A binder at this site on the ABM domain-containing protein from Pseudomonadota faces a mixed chemical problem. A strand edge offers backbone hydrogen bonds, a hydrophobic patch lies between that strand and the neighbouring helices, and charged side chains line the rim.

Target sequence: MLHVVAVITAKPGQRAEILRELNAIVPRVREEEGCIEYGPALDHADSPQPFGADSLVVMEKWESKAALDRHLDAPALRAFIAATEGAVAGLSVHVLNPV

Starting minibinder, 89 residues: SQTITVNRGDGKATATLDEETLTFTVDLSDFEDASEEEKERIESEIRKATESEIRELKRLRRKGKRSPGASLAIMFLILKVILSALDNQ

Structure prediction before any mutation:
Amino acid sequence: MLHVVAVITAKPGQRAEILRELNAIVPRVREEEGCIEYGPALDHADSPQPFGADSLVVMEKWESKAALDRHLDAPALRAFIAATEGAVAGLSVHVLNPV
Amino acid sequence: SQTITVNRGDGKATATLDEETLTFTVDLSDFEDASEEEKERIESEIRKATESEIRELKRLRRKGKRSPGASLAIMFLILKVILSALDNQ
């Protein structure tokens, strides 16, 4: 099992569009083989160390490395990529082993 | 520019795509187990994996056309290569 934290940073003014497009694919991603958890999160208002007003976080759990690899080739992710038309400024992907 | 960072428990890889020149740089210096030869191989694999997308994006720009999602698609191709290379350790 792998945990993945993906931090997507939007270009100025574009986070809401990215979040909308991500939410549109969430049900499809959750049905992918080996997807345990997948969904966006934003900073809590009281967070002492926020990711930032232009950032959103995707919280993920995958059964295996192979499941994550299939997701990276999946139609749902391709649709997200096409729909976010230059709105993304950066991506930080953290792949974690549960302990 | 656009940046992708891949963190695993045994290392960090960073790739930066210059959106104007459509060139990328890869920093694999934080991988403890990677030789210079292995780092060069990974960079070559990234270049090969992204070659057709970059060529198509350059072609569209010469024609003044938009290429929705193309820069992000290149970043995800780089992510795939980095994750695959780390899997072979």

All structures and binding effects here are computed predictions, not experimental findings.

At the start, binder T3, T5 and N7 in strand 1 pair with the backbone of target L91, V93 and V95. From helix 2, binder L72, F76 and L79 cover the hydrophobic patch, while K80 forms a salt bridge with target D73.

## Step 1: Along helix 2

When you put L72M, L79V and L83P into the binder, predicted affinity falls. The variant cannot be placed reliably on the target. Proline may disrupt helix 2, but the other substitutions alter residues covering the patch, so the cause is uncertain.

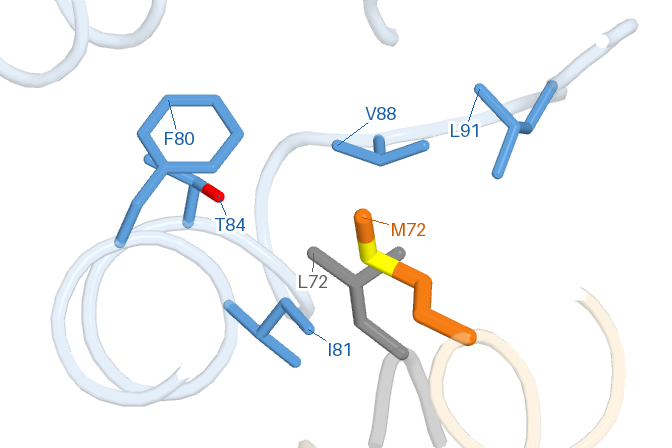
Binder L72M near target F80, I81, T84, V88 and L91, with the old side chain gray, the new one orange and target residues blue. These views use one predicted model apiece and draw its polar contacts as dashes; the text goes by what most predictions agree on, which may be fewer bonds.

## Step 2: The end of helix 2

The L83E, S84D, D87G variant, built from the starting design, is predicted to be the weaker binder. No dependable binding geometry emerges. Plausibly, glutamate sits poorly beside hydrophobic target L68, L72 and V95, while glycine removes the side chain resting against target K65.

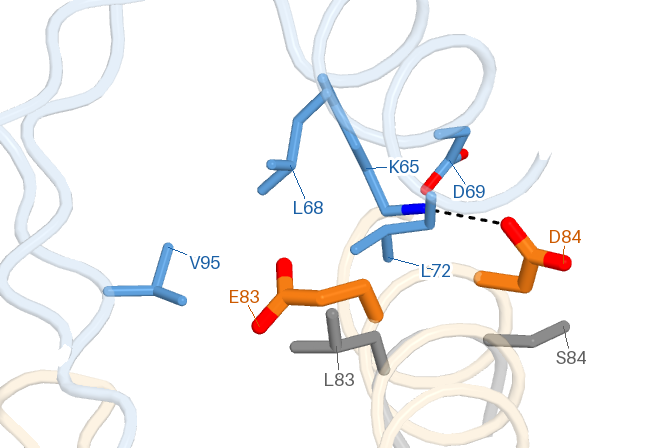
Binder L83E and S84D near target K65, L68, D69, L72 and V95.

## Step 3: Positions 7 and 79

With N7D and L79I, the modelled complex stays about as stable as before. Binder D7 keeps the backbone pairing but loses a hydrogen bond to target H94. Binder I79 trades target L72 for L91, and F76 picks up the vacated contact, perhaps compensating. Neither substitution is kept.

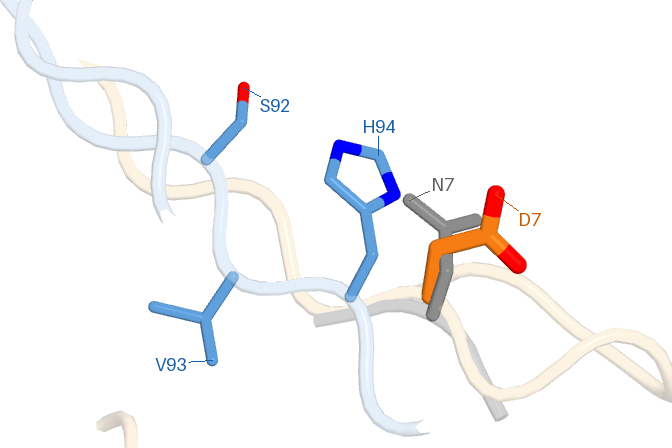
Binder N7D beside target S92, V93 and H94.

## Step 4: A loop and helix 1

Assuming the binder acquires T21K and S52D, the complex is expected to be about as stable as before. Neither position touches the target consistently, before or after, which probably explains the indifference to charge. The starting design remains the running best.

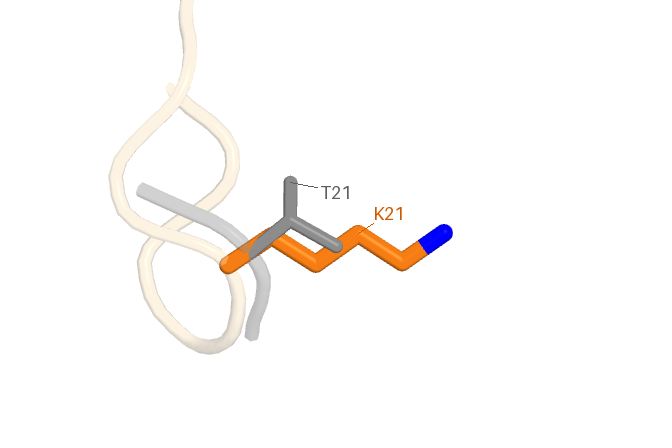
Binder T21K, with no target residue near enough to draw.

## Step 5: Positions 6, 75 and 84

According to the prediction, the V6E, M75I, S84D variant binds worse than the running best. Its placement is uncertain, and the old contacts explain little: binder V6 only grazes target V93, S84 grazes target K65, and M75 has no lasting contact. The binder's own fold may suffer.

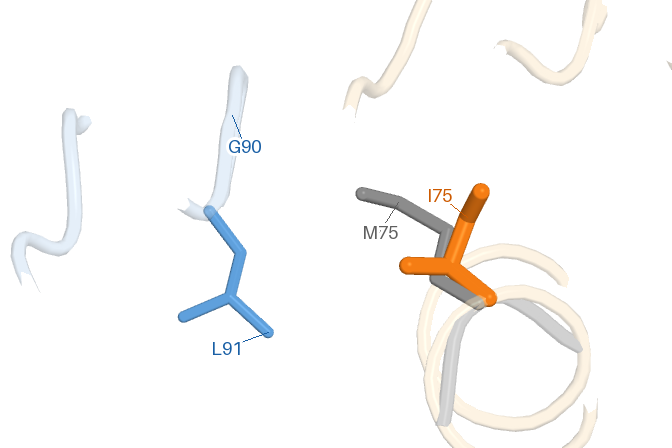
Binder M75I, overlaid on the earlier design's pose, near target G90 and L91.

## Step 6: The loop before helix 2

When you put A70G into the binder, predicted affinity rises sharply, making this the running best. Unlike alanine, G70 brushes target E85. Binder T3 gains a backbone hydrogen bond with target A89, although L79 leaves target L72. Glycine allows backbone angles that alanine disfavors, so it may let the loop and strand settle better.

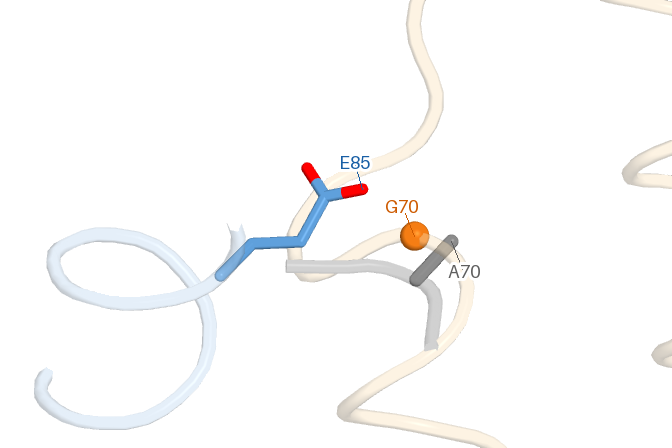
Binder A70G beside target E85.

## Step 7: Strands 1 and 2

Built from the running best, the I4L, T16I variant is the stronger predicted binder, and both substitutions carry forward. Binder I4 by now only skims target L91, whereas L4 sits firmly against it. Leucine's shape may fit better, though I16, away from the interface, could contribute by favoring strand structure.

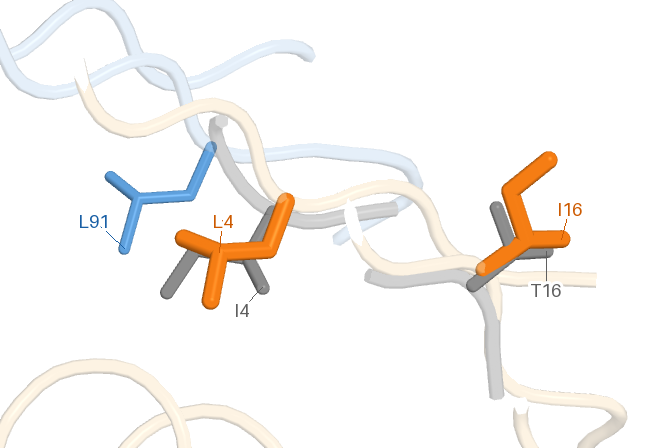
Binder I4L and T16I, shown with target L91.

## Step 8: Positions 2 and 76

Owing to Q2N and F76L, the modelled complex weakens. Binder N2 keeps the hydrogen bond to the backbone of target V88. L76 still meets target L77 and I81 but no longer reaches L91. Binder G69 and G70 also lose the backbone hydrogen bonds they make to target E85 in the running best. Losing the large aromatic ring is a likely, though unisolated, cause.

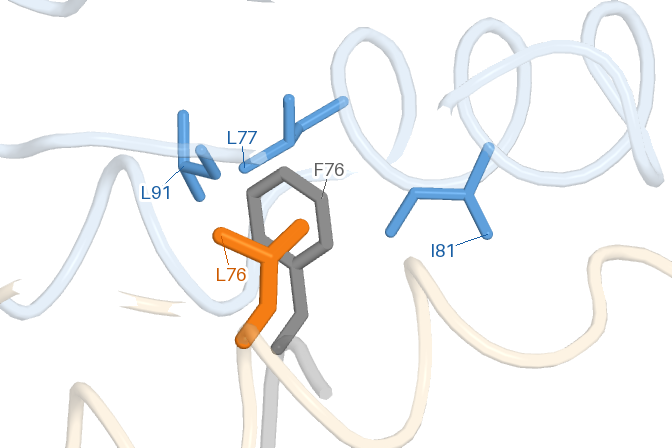
Binder F76L near target L77, I81 and L91.

## Step 9: Position 84

Assuming the binder acquires S84D alone, the complex is predicted to be about as stable as before. Serine's light contact with target K65 becomes a salt bridge, but the new carboxylate also lies near target D69. Attraction and repulsion may cancel, and serine stays.

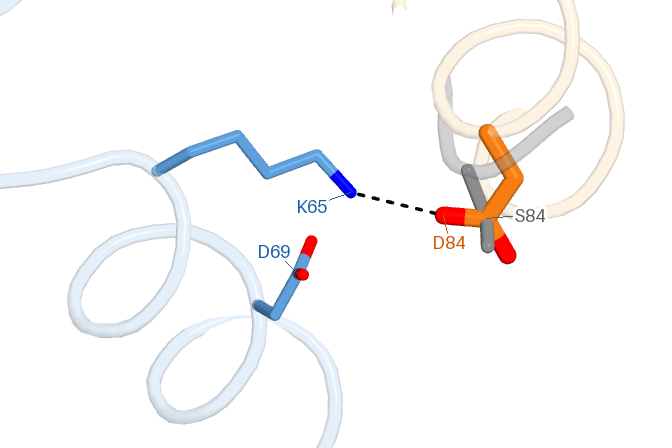
Binder S84D near target K65 and D69.

## Step 10: Positions 3 and 83

According to the prediction, the T3W, L83N variant binds much like the running best, and it is not kept. Binder W3 preserves the backbone pairing and adds packing against target T9, A89 and G90. N83, like leucine, makes only glancing contacts. Binder N7 gains hydrogen bonds too, so extra contacts do not guarantee improvement.

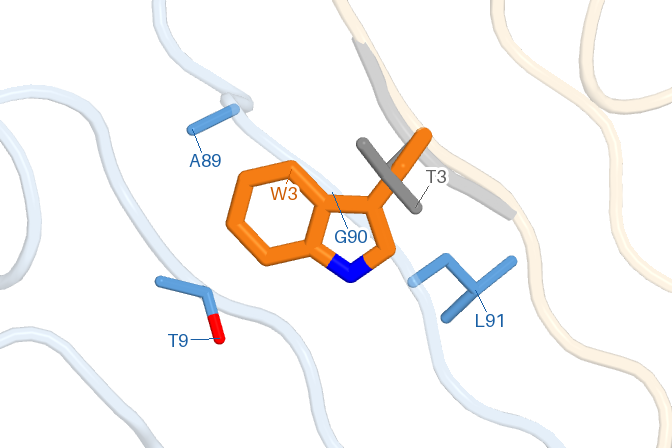
Binder T3W near target T9, A89, G90 and L91.

## Step 11: Positions 23, 34 and 80

When you put T23E, A34L and K80R into the binder, predicted affinity rises, and all three carry forward. Binder positions 23 and 34 stay off the interface, while R80 repeats lysine's packing and salt bridge with target D73. Elsewhere, binder N7 gains hydrogen bonds to target S92 and the V93 backbone, and binder L72 meets target E85. These contacts do not reveal which substitution helps.

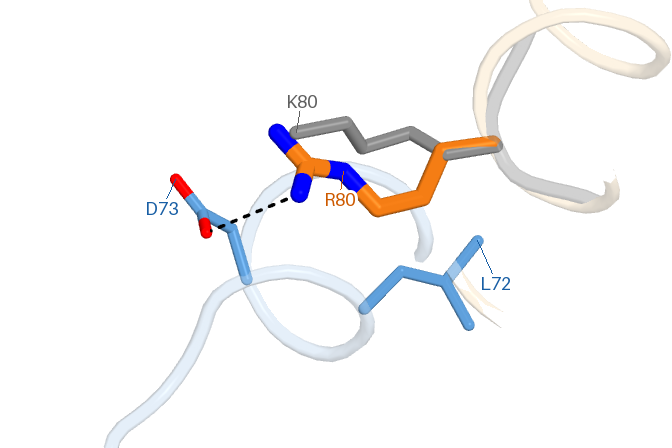
Binder K80R beside target L72 and D73.

## Step 12: Positions 3 and 80

The T3I, R80K variant is predicted to be neither stronger nor weaker than the running best, which stands. Binder I3 still pairs with target A89 and L91, and K80 keeps the salt bridge to target D73. Either positive side chain seems to serve.

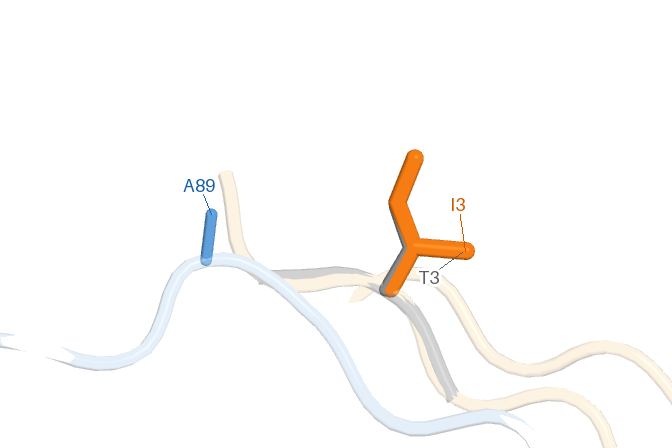
Binder T3I beside target A89.

## Step 13: Along strand 1

With T5M and N7Y, the computed complex holds much as before, and neither is adopted. Binder M5 lies against target S92 as threonine does. Y7 gives up asparagine's side-chain hydrogen bonds but stays against target H94. The backbone pairing survives at both positions and probably matters more.

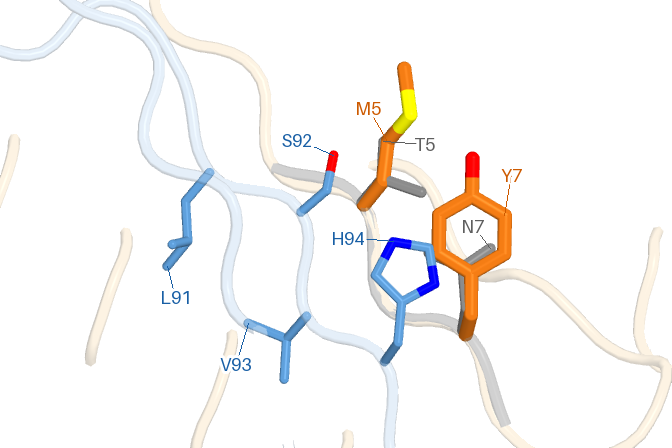
Binder N7Y and T5M along target L91, S92, V93 and H94.

## Step 14: Position 8

Assuming the binder acquires R8P, the complex is expected to be less stable. Either residue only grazes target V95, but neighbouring binder N7 loses its side-chain hydrogen bonds, and binder L72 leaves target E85. Since step 13 tolerates losing those bonds, backbone distortion by proline is the likelier explanation.

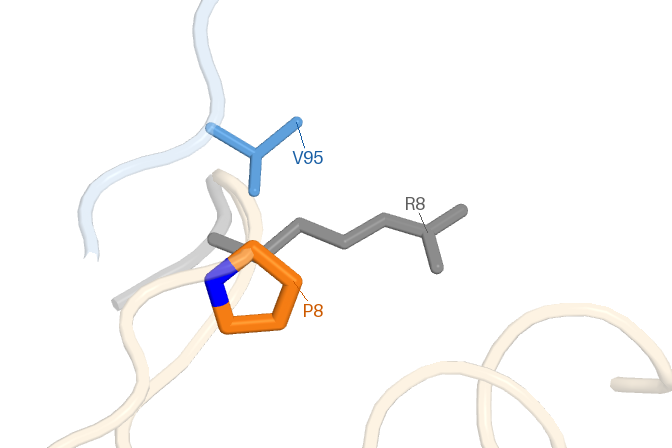
Binder R8P beside target V95.

## Step 15: Position 72

According to the prediction, the L72W variant binds about as well as the running best. Tryptophan keeps target I81 and V88, reaches L91 and hydrogen-bonds to T84. However, packing against target E85 disappears, as does binder G70's bond to it. The changes may balance, and leucine stays.

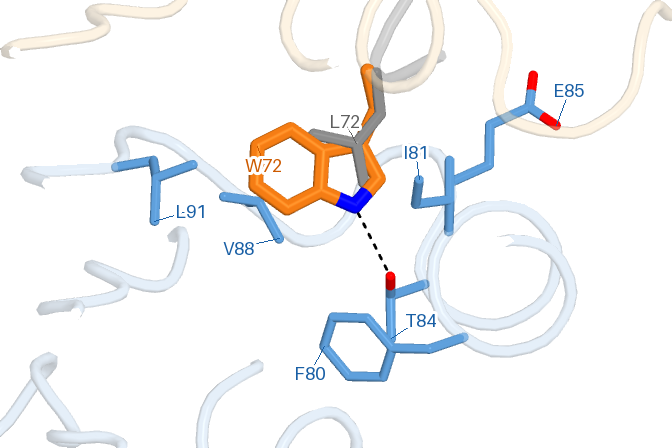
Binder L72W among target F80, I81, T84, E85, V88 and L91.

## Step 16: Positions 19, 72 and 87

When you put E19R, L72M and D87H into the binder, predicted affinity falls steeply. Binder E19, in a loop, forms a salt bridge with target K11; arginine puts like charges together instead, despite bonding to the target V88 backbone. Binder H87 loses aspartate's salt bridge with target K65, and hydrogen bonds to target S92 and E85 vanish elsewhere. M72 retains leucine's contacts, so the charge changes are the main suspects, though methionine is not cleared.

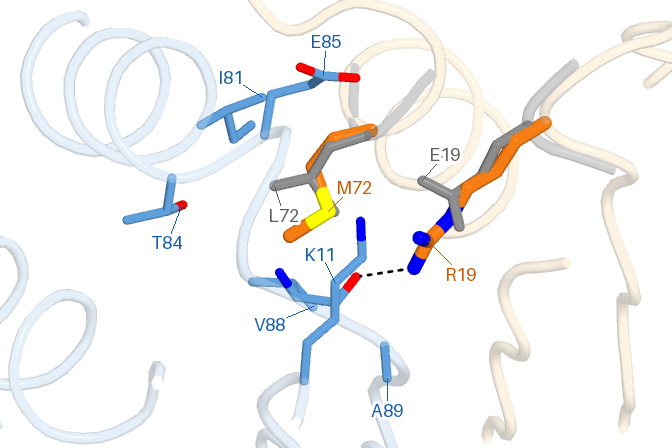
Binder L72M and E19R with target K11, I81, T84, E85, V88 and A89.

## Step 17: Positions 70 and 80

The G70A, R80K variant, built from the running best, is the weaker predicted binder. Binder A70 loses glycine's backbone hydrogen bond to target E85, while K80 keeps arginine's contacts. Together with steps 6 and 12, this points to the alanine.

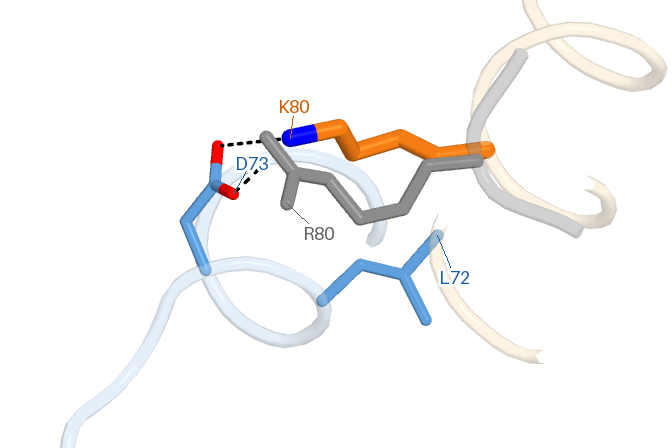
Binder R80K beside target L72 and D73.

## What the target wants

The overall best design comes from step 11. It carries I4L, T16I, T23E, A34L, A70G and K80R, has a confidently modelled interface, and is predicted to bind far better than the start.

Final sequence: SQTLTVNRGDGKATAILDEETLEFTVDLSDFEDLSEEEKERIESEIRKATESEIRELKRLRRKGKRSPGGSLAIMFLILRVILSALDNQ

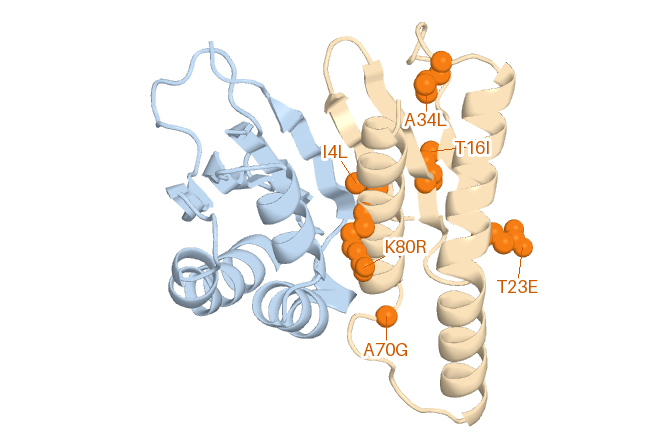
The final complex, with the target pale blue, the binder pale orange and side chains that differ from the start as orange spheres.

The predictions favor a binder strand whose positions 3, 5 and 7 pair with the target backbone from A89 to V95, with considerable freedom of side chain. They favor hydrophobic cover beside it: leucine at binder position 4, leucine or tryptophan at 72, phenylalanine at 76, and leucine or isoleucine at 79. The clearest single preference is glycine at binder position 70, facing target E85.

At the rim, the predictions appear to favor complementary charges: acidic binder residues at 19 and 87 for target K11 and K65, and lysine or arginine at 80 for target D73. They disfavor proline at binder position 8. On the less certain evidence of combined substitutions, they also disfavor proline within helix 2, a smaller side chain at 76, and reversing or removing the rim charges.